The target was sulfurtransferase complex subunit TusB from Denitrificimonas caeni.

Target sequence: MTTLHILNAAAAQSTQLQSCLRFLSAEDAILLCGEAVQALRAQSLAAQQLLACEQTYALYALEEDVLARGIDATAMPVTLVDYPAFVALTLTYTRVNSWT

Starting nanobody, numbered sequentially along the chain: QVQLQESGGGLVQAGGSLRLSCAASRSDVDFAALNWYRQPPGMQRELVATITSSGRAHYADSVKGRFTISRDRARNTVYLQMNSLKPEDTGVYYCNAQRIDPALRSVNDYWGQGTQVTVSS

Predicted structure:
């Protein structure tokens, strides 16, 4: 059973990212959208937390939100997805969990 | 199963150009992302460029303005046009494709075997 964890709020101002990382199971995924994409800034504390996680997981981010904020995501192990690919992810994982 | 095959590498003088190609073995597969990575001698593999299913391209700062990623959906092929090449661009270039398949409930990551690019001064 695999879970897609969706984060849509600024991770640097909340404990949601830390909580999500603690509850990750093997082969889970995290999808960043909205203000959560700020976690992709390479110098941020959130980026360090994503990279330091012991669990193997896939990391995704909504392309539109990354572009809107001028974030260079190429230094992070993230896959950028458009809306149709985001929908495909929600249909691919057994469970979807939103962290708001 | 998808196989990726790179071609177009070689030896070129600094300031020159090369065009890499990556052909996928199946034309009936839609990819969420197509990427070019490179591995410089003695260093870790690094992302150079990505093109998403929307058709938008994203580039590492080190190649912006010099490299262009594009895809030909009809031929199921992705290209990397490399202009104004520098010795620092030397490395093995790898094609990578990511597939999201909700029918099989799988996410797959495919890699080519790599093609050598050598830029001499």
């Amino acid at each position: 059973m695999t879970t897609l964890h969706i984060l849509n709020a600024a991770a640097a101002q909340s404990t949601q990212l830390q909580s999500c990382l603690r509850f990750l199971s093997a082969e889970d995924a995290i999808l960043l959208c909205g203000e959560a994409v700020q976690a992709l800034r390479a110098q941020s504390l959130a980026a360090q937390q994503l990279l330091a996680c012991e669990q193997t997981y896939a990391l995704y981010a909504l392309e539109e939100d990354v572009l809107a904020r001028g974030i260079d995501a190429t230094a992070m192990p993230v896959t950028l997805v458009d809306y149709p690919a985001f929908v495909a992810l929600t249909l691919t994982y057994t469970r979807v969990n939103s962290w708001t | 199963q998808v196989q990726l095959q790179e071609s177009g590498g070689g030896l070129v003088q600094a300031g020159g150009s090369l065009r890499l190609s990556c052909a996928a073995s199946r034309s009936d597969v839609d990819f969420a992302a197509l990427n070019w990575y490179r591995q410089p001698p003695g260093m870790q593999r690094e992302l150079v460029a990505t093109i998403t299913s929307s058709g938008r391209a994203h580039y590492a700062d080190s190649v912006k303005g010099r490299f262009t990623i594009s895809r030909d959906r009809a031929r199921n092929t992705v290209y990397l046009q490399m202009n104004s090449l520098k010795p620092e661009d030397t490395g093995v270039y790898y094609c990578n494709a990511q597939r999201i398949d909700p029918a099989l409930r799988s996410v797959n990551d495919y890699w080519g075997q790599g093609t050598q690019v050598t830029v001499s001064s």

All structures and binding outcomes here came from prediction, and none from measurement.

The first variant changed T to M at position 52, in the binder's CDR2. T52 had hydrogen-bonded to the target's E63 and rested against both E63 and L80. Following this substitution, predicted binding was greatly reduced, and the starting design remained the incumbent, the best design so far. The variant could not be placed on the target with confidence. Methionine is longer than threonine and has no hydroxyl, so it probably gave up the hydrogen bond while crowding the site.

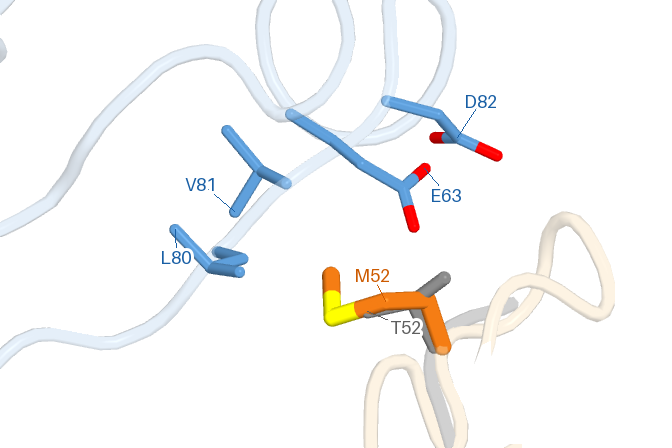
T to M at position 52, laid onto the earlier pose near target E63, L80, V81 and D82, with the old side chain gray, the new one orange and target residues blue. Each close-up shows one of several predicted models, with close polar atoms joined by dashes; the text follows the consensus of the predictions, so the two can differ.

In CDR1, A was changed to L at position 32, where alanine had only grazed the target's A85. With this substitution, the predicted affinity rose sharply, and the variant became the incumbent. L32 made light contact with the target's Y60, L80, A85 and L89, while the binder's P102 lost its packing against A88 and L91. Leucine plausibly reached across a largely hydrophobic patch that a methyl group left uncovered, although such light contacts only partly explained so large a gain.

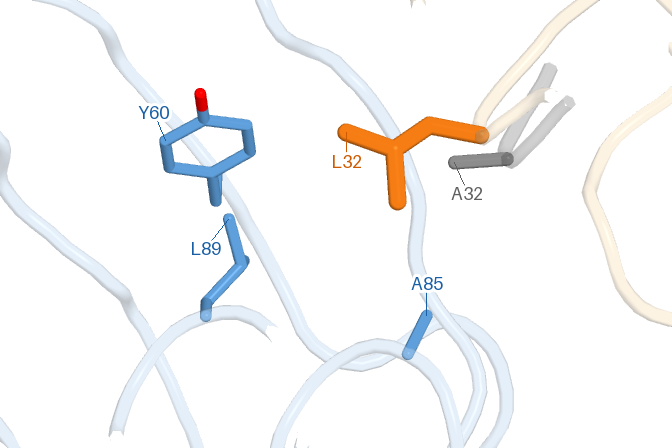
A to L at position 32, with target Y60, A85 and L89.

Two CDR3 substitutions came together, Q to H at position 98 and S to E at position 106. Q98 had hydrogen-bonded to the target's T79 and lain against it, and S106 had brushed T92. What followed for binding was a predicted enhancement, and both substitutions passed into the new incumbent. H98 hydrogen-bonded to the target's Y60 and packed against it, whereas E106 still only brushed T92. Elsewhere in the binder, P102 regained A88 and L91, R105 settled against T92, and S54 lost a backbone hydrogen bond to D82. Histidine's compact, polar ring seemed a good partner for a tyrosine, but the gain could not be assigned to either substitution alone.

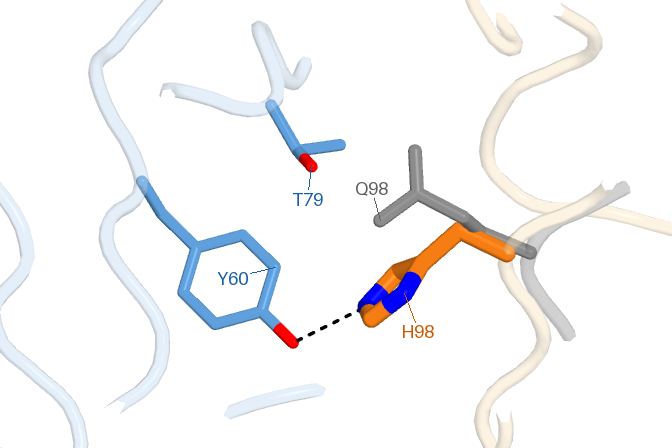
Q to H at position 98, with target Y60 and T79.

The binder's H98, with its hydrogen bond and packing against the target's Y60, was then replaced in a substitution of H to Y at position 98. This variant's predicted affinity sank far below the incumbent's. No reliable pose emerged. Tyrosine kept an aromatic ring, but it is larger and carries its polar group farther out, so it probably could not reproduce the geometry of histidine.

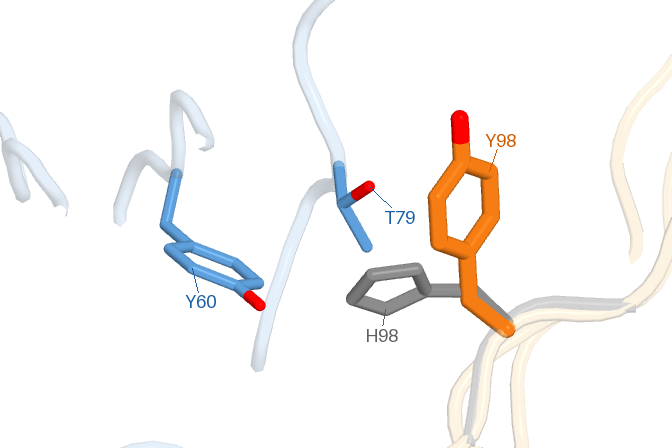
H to Y at position 98, laid onto the earlier pose beside target Y60 and T79.

Back in CDR2, S was changed to T at position 54. The serine had hydrogen-bonded to the target's E63 and sat against D82. Following the substitution, modelled binding was reduced, and the incumbent stood. T54 had only glancing contact with these acidic residues, and the binder's neighboring S53 lost its hydrogen bond to D82. Threonine still had a hydroxyl, which suggested that its extra methyl group disturbed a close fit. Even a conservative substitution can matter when a hydrogen bond needs a precise position.

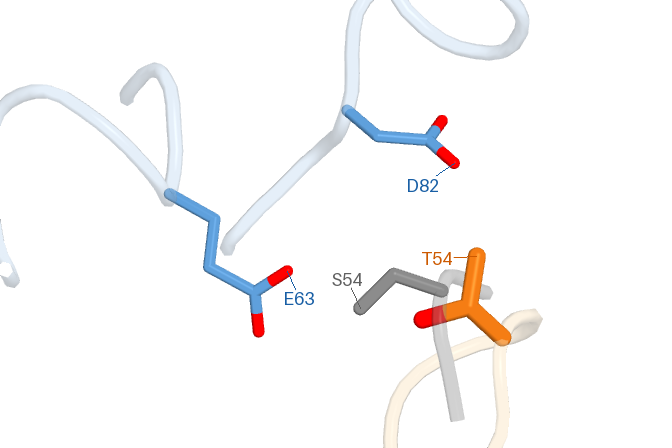
S to T at position 54, with target E63 and D82.

Another variant changed S to N at position 54, again replacing the serine that lay against the target's D82 and hydrogen-bonded to E63. With asparagine, the computed affinity fell steeply, and the serine was kept. The complex had no dependable predicted arrangement. An amide can donate hydrogen bonds to a carboxylate, so the difficulty was more likely the size and reach of the side chain than a lack of polarity.

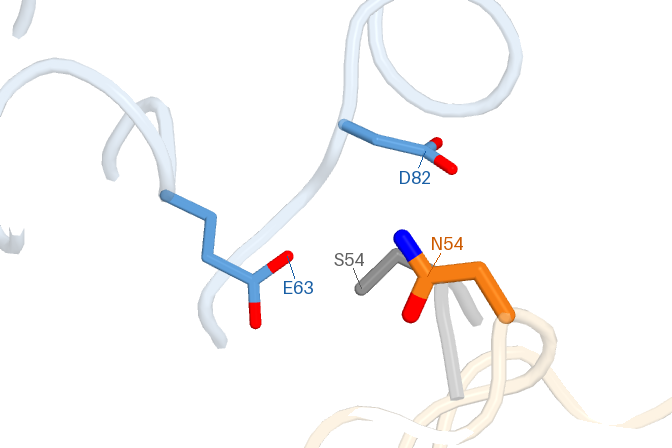
S to N at position 54, laid onto the earlier pose near target E63 and D82.

The binder was next changed by S to H at position 54 and P to L at position 102. S54 had engaged the target's E63 and D82, while P102, in CDR3, had rested on the helical residues A88 and L91. The predicted result was a severe impairment of binding, and neither substitution was kept. No trustworthy pose was found. Histidine fitted the pattern of larger residues faring poorly at position 54, but removing proline could also have loosened CDR3, and the two effects could not be separated.

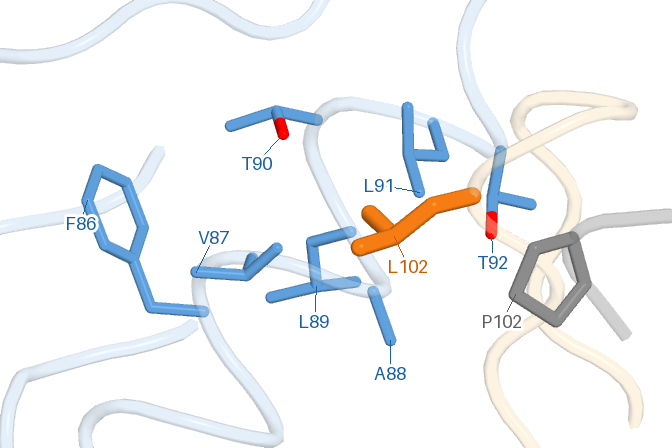
P to L at position 102, laid onto the earlier pose beside the target stretch from F86 to T92.

A further pair was L to R at position 32 and I to V at position 100. In the incumbent, L32 lay against the target's Y60, V81 and A85, and I100 in CDR3 against A88 and L89. The variant's modelled affinity dropped far below the incumbent's. Its position on the target was uncertain. Arginine would have brought a charge onto a mostly nonpolar surface, and valine would have shortened a hydrophobic contact. Either could have contributed.

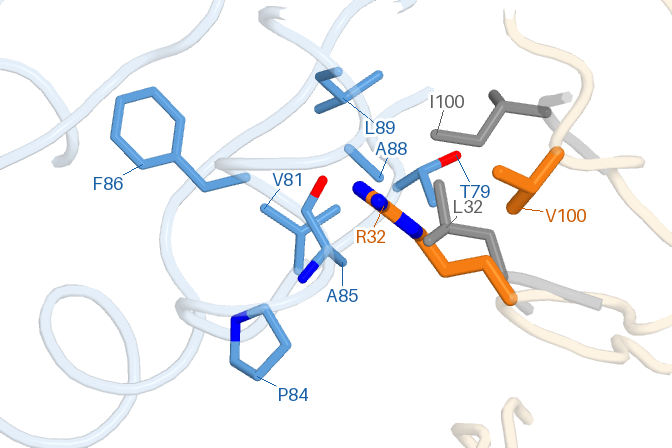
L to R at position 32 and I to V at position 100, laid onto the earlier pose near target T79, V81, A85, A88 and L89.

The substitution H to R at position 98 replaced the ring that had packed against and hydrogen-bonded to the target's Y60. Following it, predicted binding was reduced, and histidine stayed. R98 instead hydrogen-bonded to the target's T79 and lay against it, much as the original glutamine had, and the binder's I100 gained contact with T92. A long, flexible side chain could apparently find another polar partner here, but that did not seem to make up for leaving Y60.

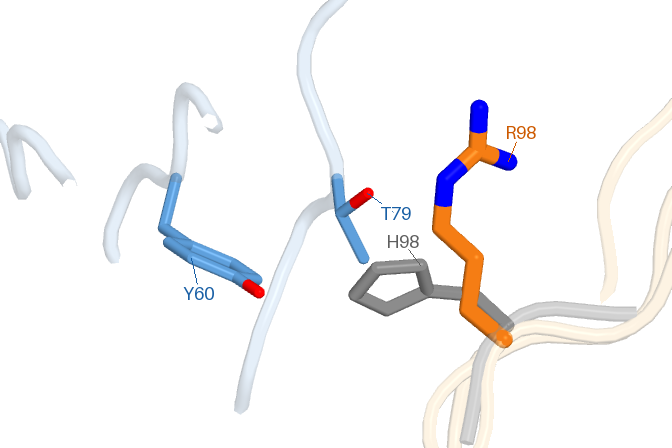
H to R at position 98, with target Y60 and T79.

In CDR1, L was changed to G at position 32, removing the side chain that covered the target's Y60, V81 and A85. With glycine, the expected affinity fell a long way, and the incumbent was unchanged. The prediction did not settle on a credible pose. Glycine offers nothing to bury against this patch and makes a loop more flexible. The result agreed with the earlier advantage of leucine over alanine, and suggested that the patch needed filling.

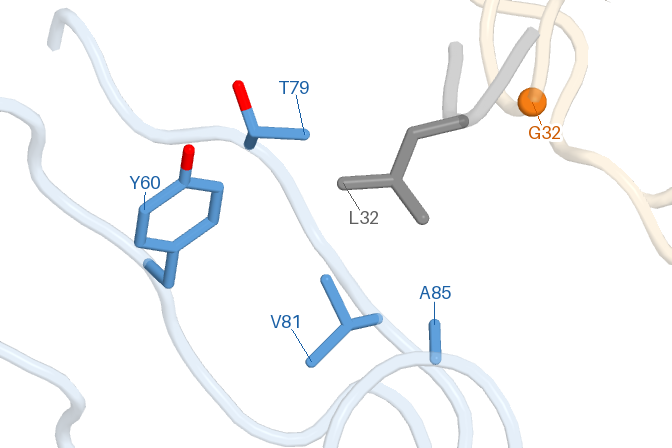
L to G at position 32, laid onto the earlier pose near target Y60, T79, V81 and A85.

The binder was then changed by H to F at position 98, where histidine had made both polar and packing contact with the target's Y60. What followed was a large predicted loss of binding, so the substitution was dropped. The binding mode was left unresolved. Phenylalanine is somewhat larger than histidine and cannot make its hydrogen bond. Taken with the tyrosine variant, this implied that an aromatic ring alone was not enough.

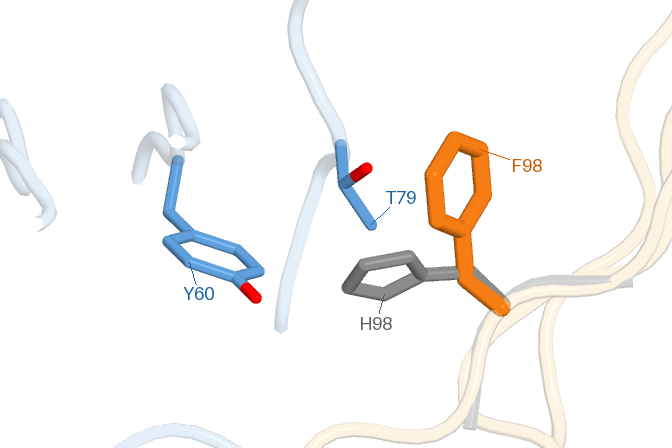
H to F at position 98, laid onto the earlier pose beside target Y60 and T79.

One variant combined H to N at position 58 with E to R at position 106. H58, in CDR2, had hydrogen-bonded to the target's E63 and packed against E63, L67 and L80, while E106 had only skimmed T92. Its computed affinity sank far below that of the incumbent. N58 kept the hydrogen bond but none of the packing, and R106 reached the target's T2, E27 and Y93. The binder's T52 lost both its hydrogen bond and its packing with E63, and L32 exchanged V81 for L89. H98 gained a hydrogen bond to T79, and I100 gained contact with T92. The new contacts evidently did not compensate. A weaker hold around E63 was a plausible cause, though neither substitution was tested alone.

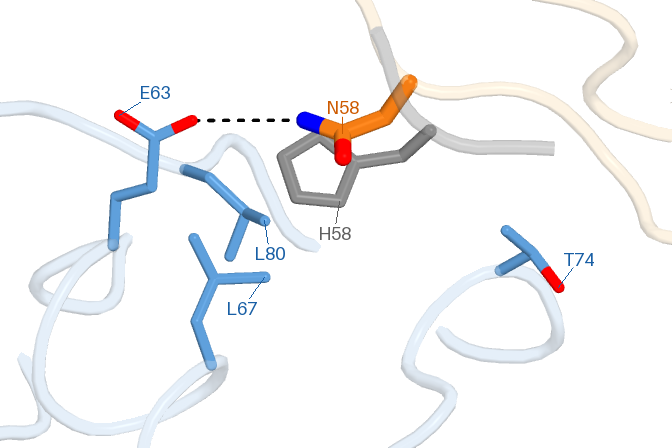
H to N at position 58, with target E63, L67, T74 and L80.

Next came R to N at position 56 together with P to D at position 102. R56, in CDR2, had lain along the target's E63 and L67, and P102 against A88 and L91. Following these substitutions, predicted binding was strongly reduced, and both were discarded. N56 hydrogen-bonded to E63 and packed against it but no longer reached L67, and D102 made no lasting contact with the target. The binder's R105 lost T92, while H98 picked up T79. The added hydrogen bond may have been outweighed by lost nonpolar contact, since asparagine is short and aspartate is poorly suited to alanine and leucine. The share of each substitution remained unknown.

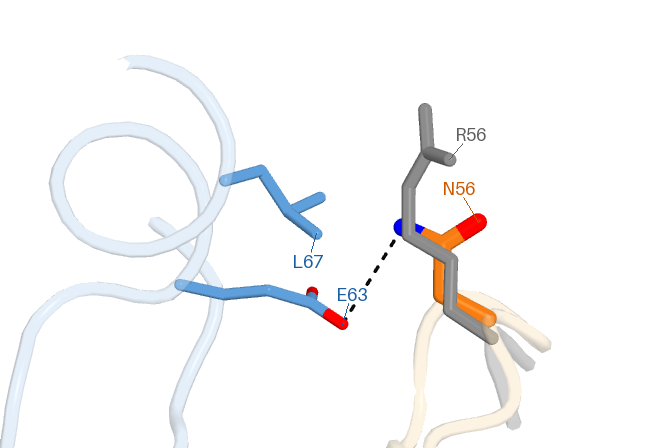
R to N at position 56, with target E63 and L67.

The substitution R to K at position 56 was made alone, replacing the arginine that ran alongside the target's E63 and L67. With lysine, the predicted affinity stayed about where it was, and the incumbent retained arginine. K56 packed against the same residues. Both side chains offer a long aliphatic stem for the leucine and a positive charge near the glutamate, which probably made them interchangeable here.

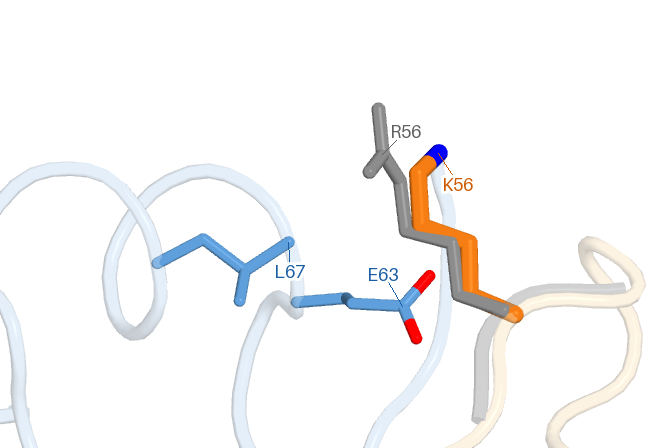
R to K at position 56, with target E63 and L67.

The binder was also changed by L to F at position 32, where leucine had nestled against the target's Y60, V81 and A85. The modelled consequence was a major impairment of binding, and leucine was retained. The variant could not be confidently positioned. Phenylalanine is hydrophobic too, so its bulk and flat, rigid shape were the likelier problem. The patch appeared to accept only a limited range of sizes and shapes.

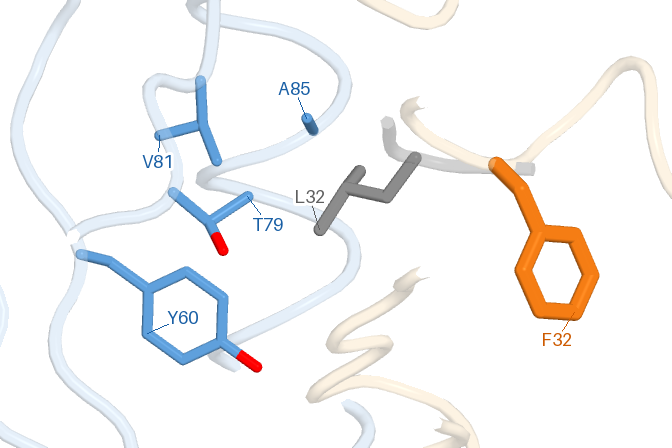
L to F at position 32, laid onto the earlier pose near target Y60, T79, V81 and A85.

In CDR3, H was changed to N at position 98, replacing the histidine that hydrogen-bonded to the target's Y60 and leaned on it. This variant's predicted affinity fell far below the incumbent's. N98 merely grazed the target's A88, and the binder's H58 lost its packing against E63. Asparagine can mimic some of histidine's hydrogen bonding, but it lacks the ring and may have been too short to engage either Y60 or T79.

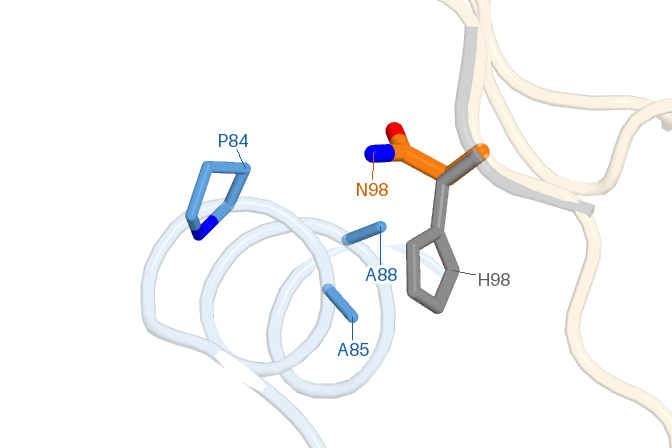
H to N at position 98, with the old binder laid onto the new pose near target P84, A85 and A88.

The best design overall therefore carried A to L at position 32, Q to H at position 98 and S to E at position 106. It was predicted to bind far better than the starting nanobody, with a confidently modelled interface.

Final sequence: QVQLQESGGGLVQAGGSLRLSCAASRSDVDFLALNWYRQPPGMQRELVATITSSGRAHYADSVKGRFTISRDRARNTVYLQMNSLKPEDTGVYYCNAHRIDPALREVNDYWGQGTQVTVSS

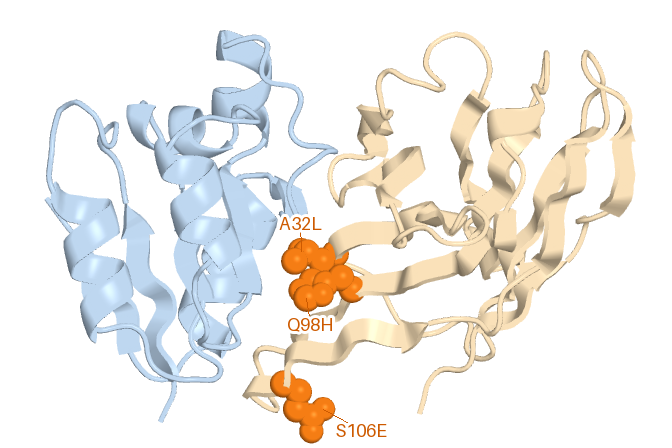
The whole final complex, with the target pale blue, the binder pale orange and the side chains that differ from the start as orange spheres.

Against this target, the predictions favored a close polar fit around E63 and D82. The binder's T52, S54 and H58 hydrogen-bonded to E63, and S53 to D82. Small hydroxyl-bearing residues suited positions 52 and 54, where every larger replacement tried was part of a poorer design. Histidine at 58 also covered the target's L67 and L80, and a long, positive side chain, either arginine or lysine, suited position 56.

On the neighboring surface, the predictions favored leucine at binder position 32, against the target's Y60, V81 and A85, and histidine at 98, where a compact ring could both pack against Y60 and hydrogen-bond to it. The binder's I100 and P102 supplied nonpolar contact with A88, L89 and L91, although they were only changed alongside other residues, and the value of E106 was likewise never isolated. The contacts of the binder's L47, R105 and V107 with T74, T92 and Y93 went untested, as did the like-charge approach of its D61 to the target's D72. The predictions argued against extra bulk at 52 and 54, very small or bulky residues at 32, larger rings or a short amide at 98, and probably against placing a charge on the target's nonpolar patches.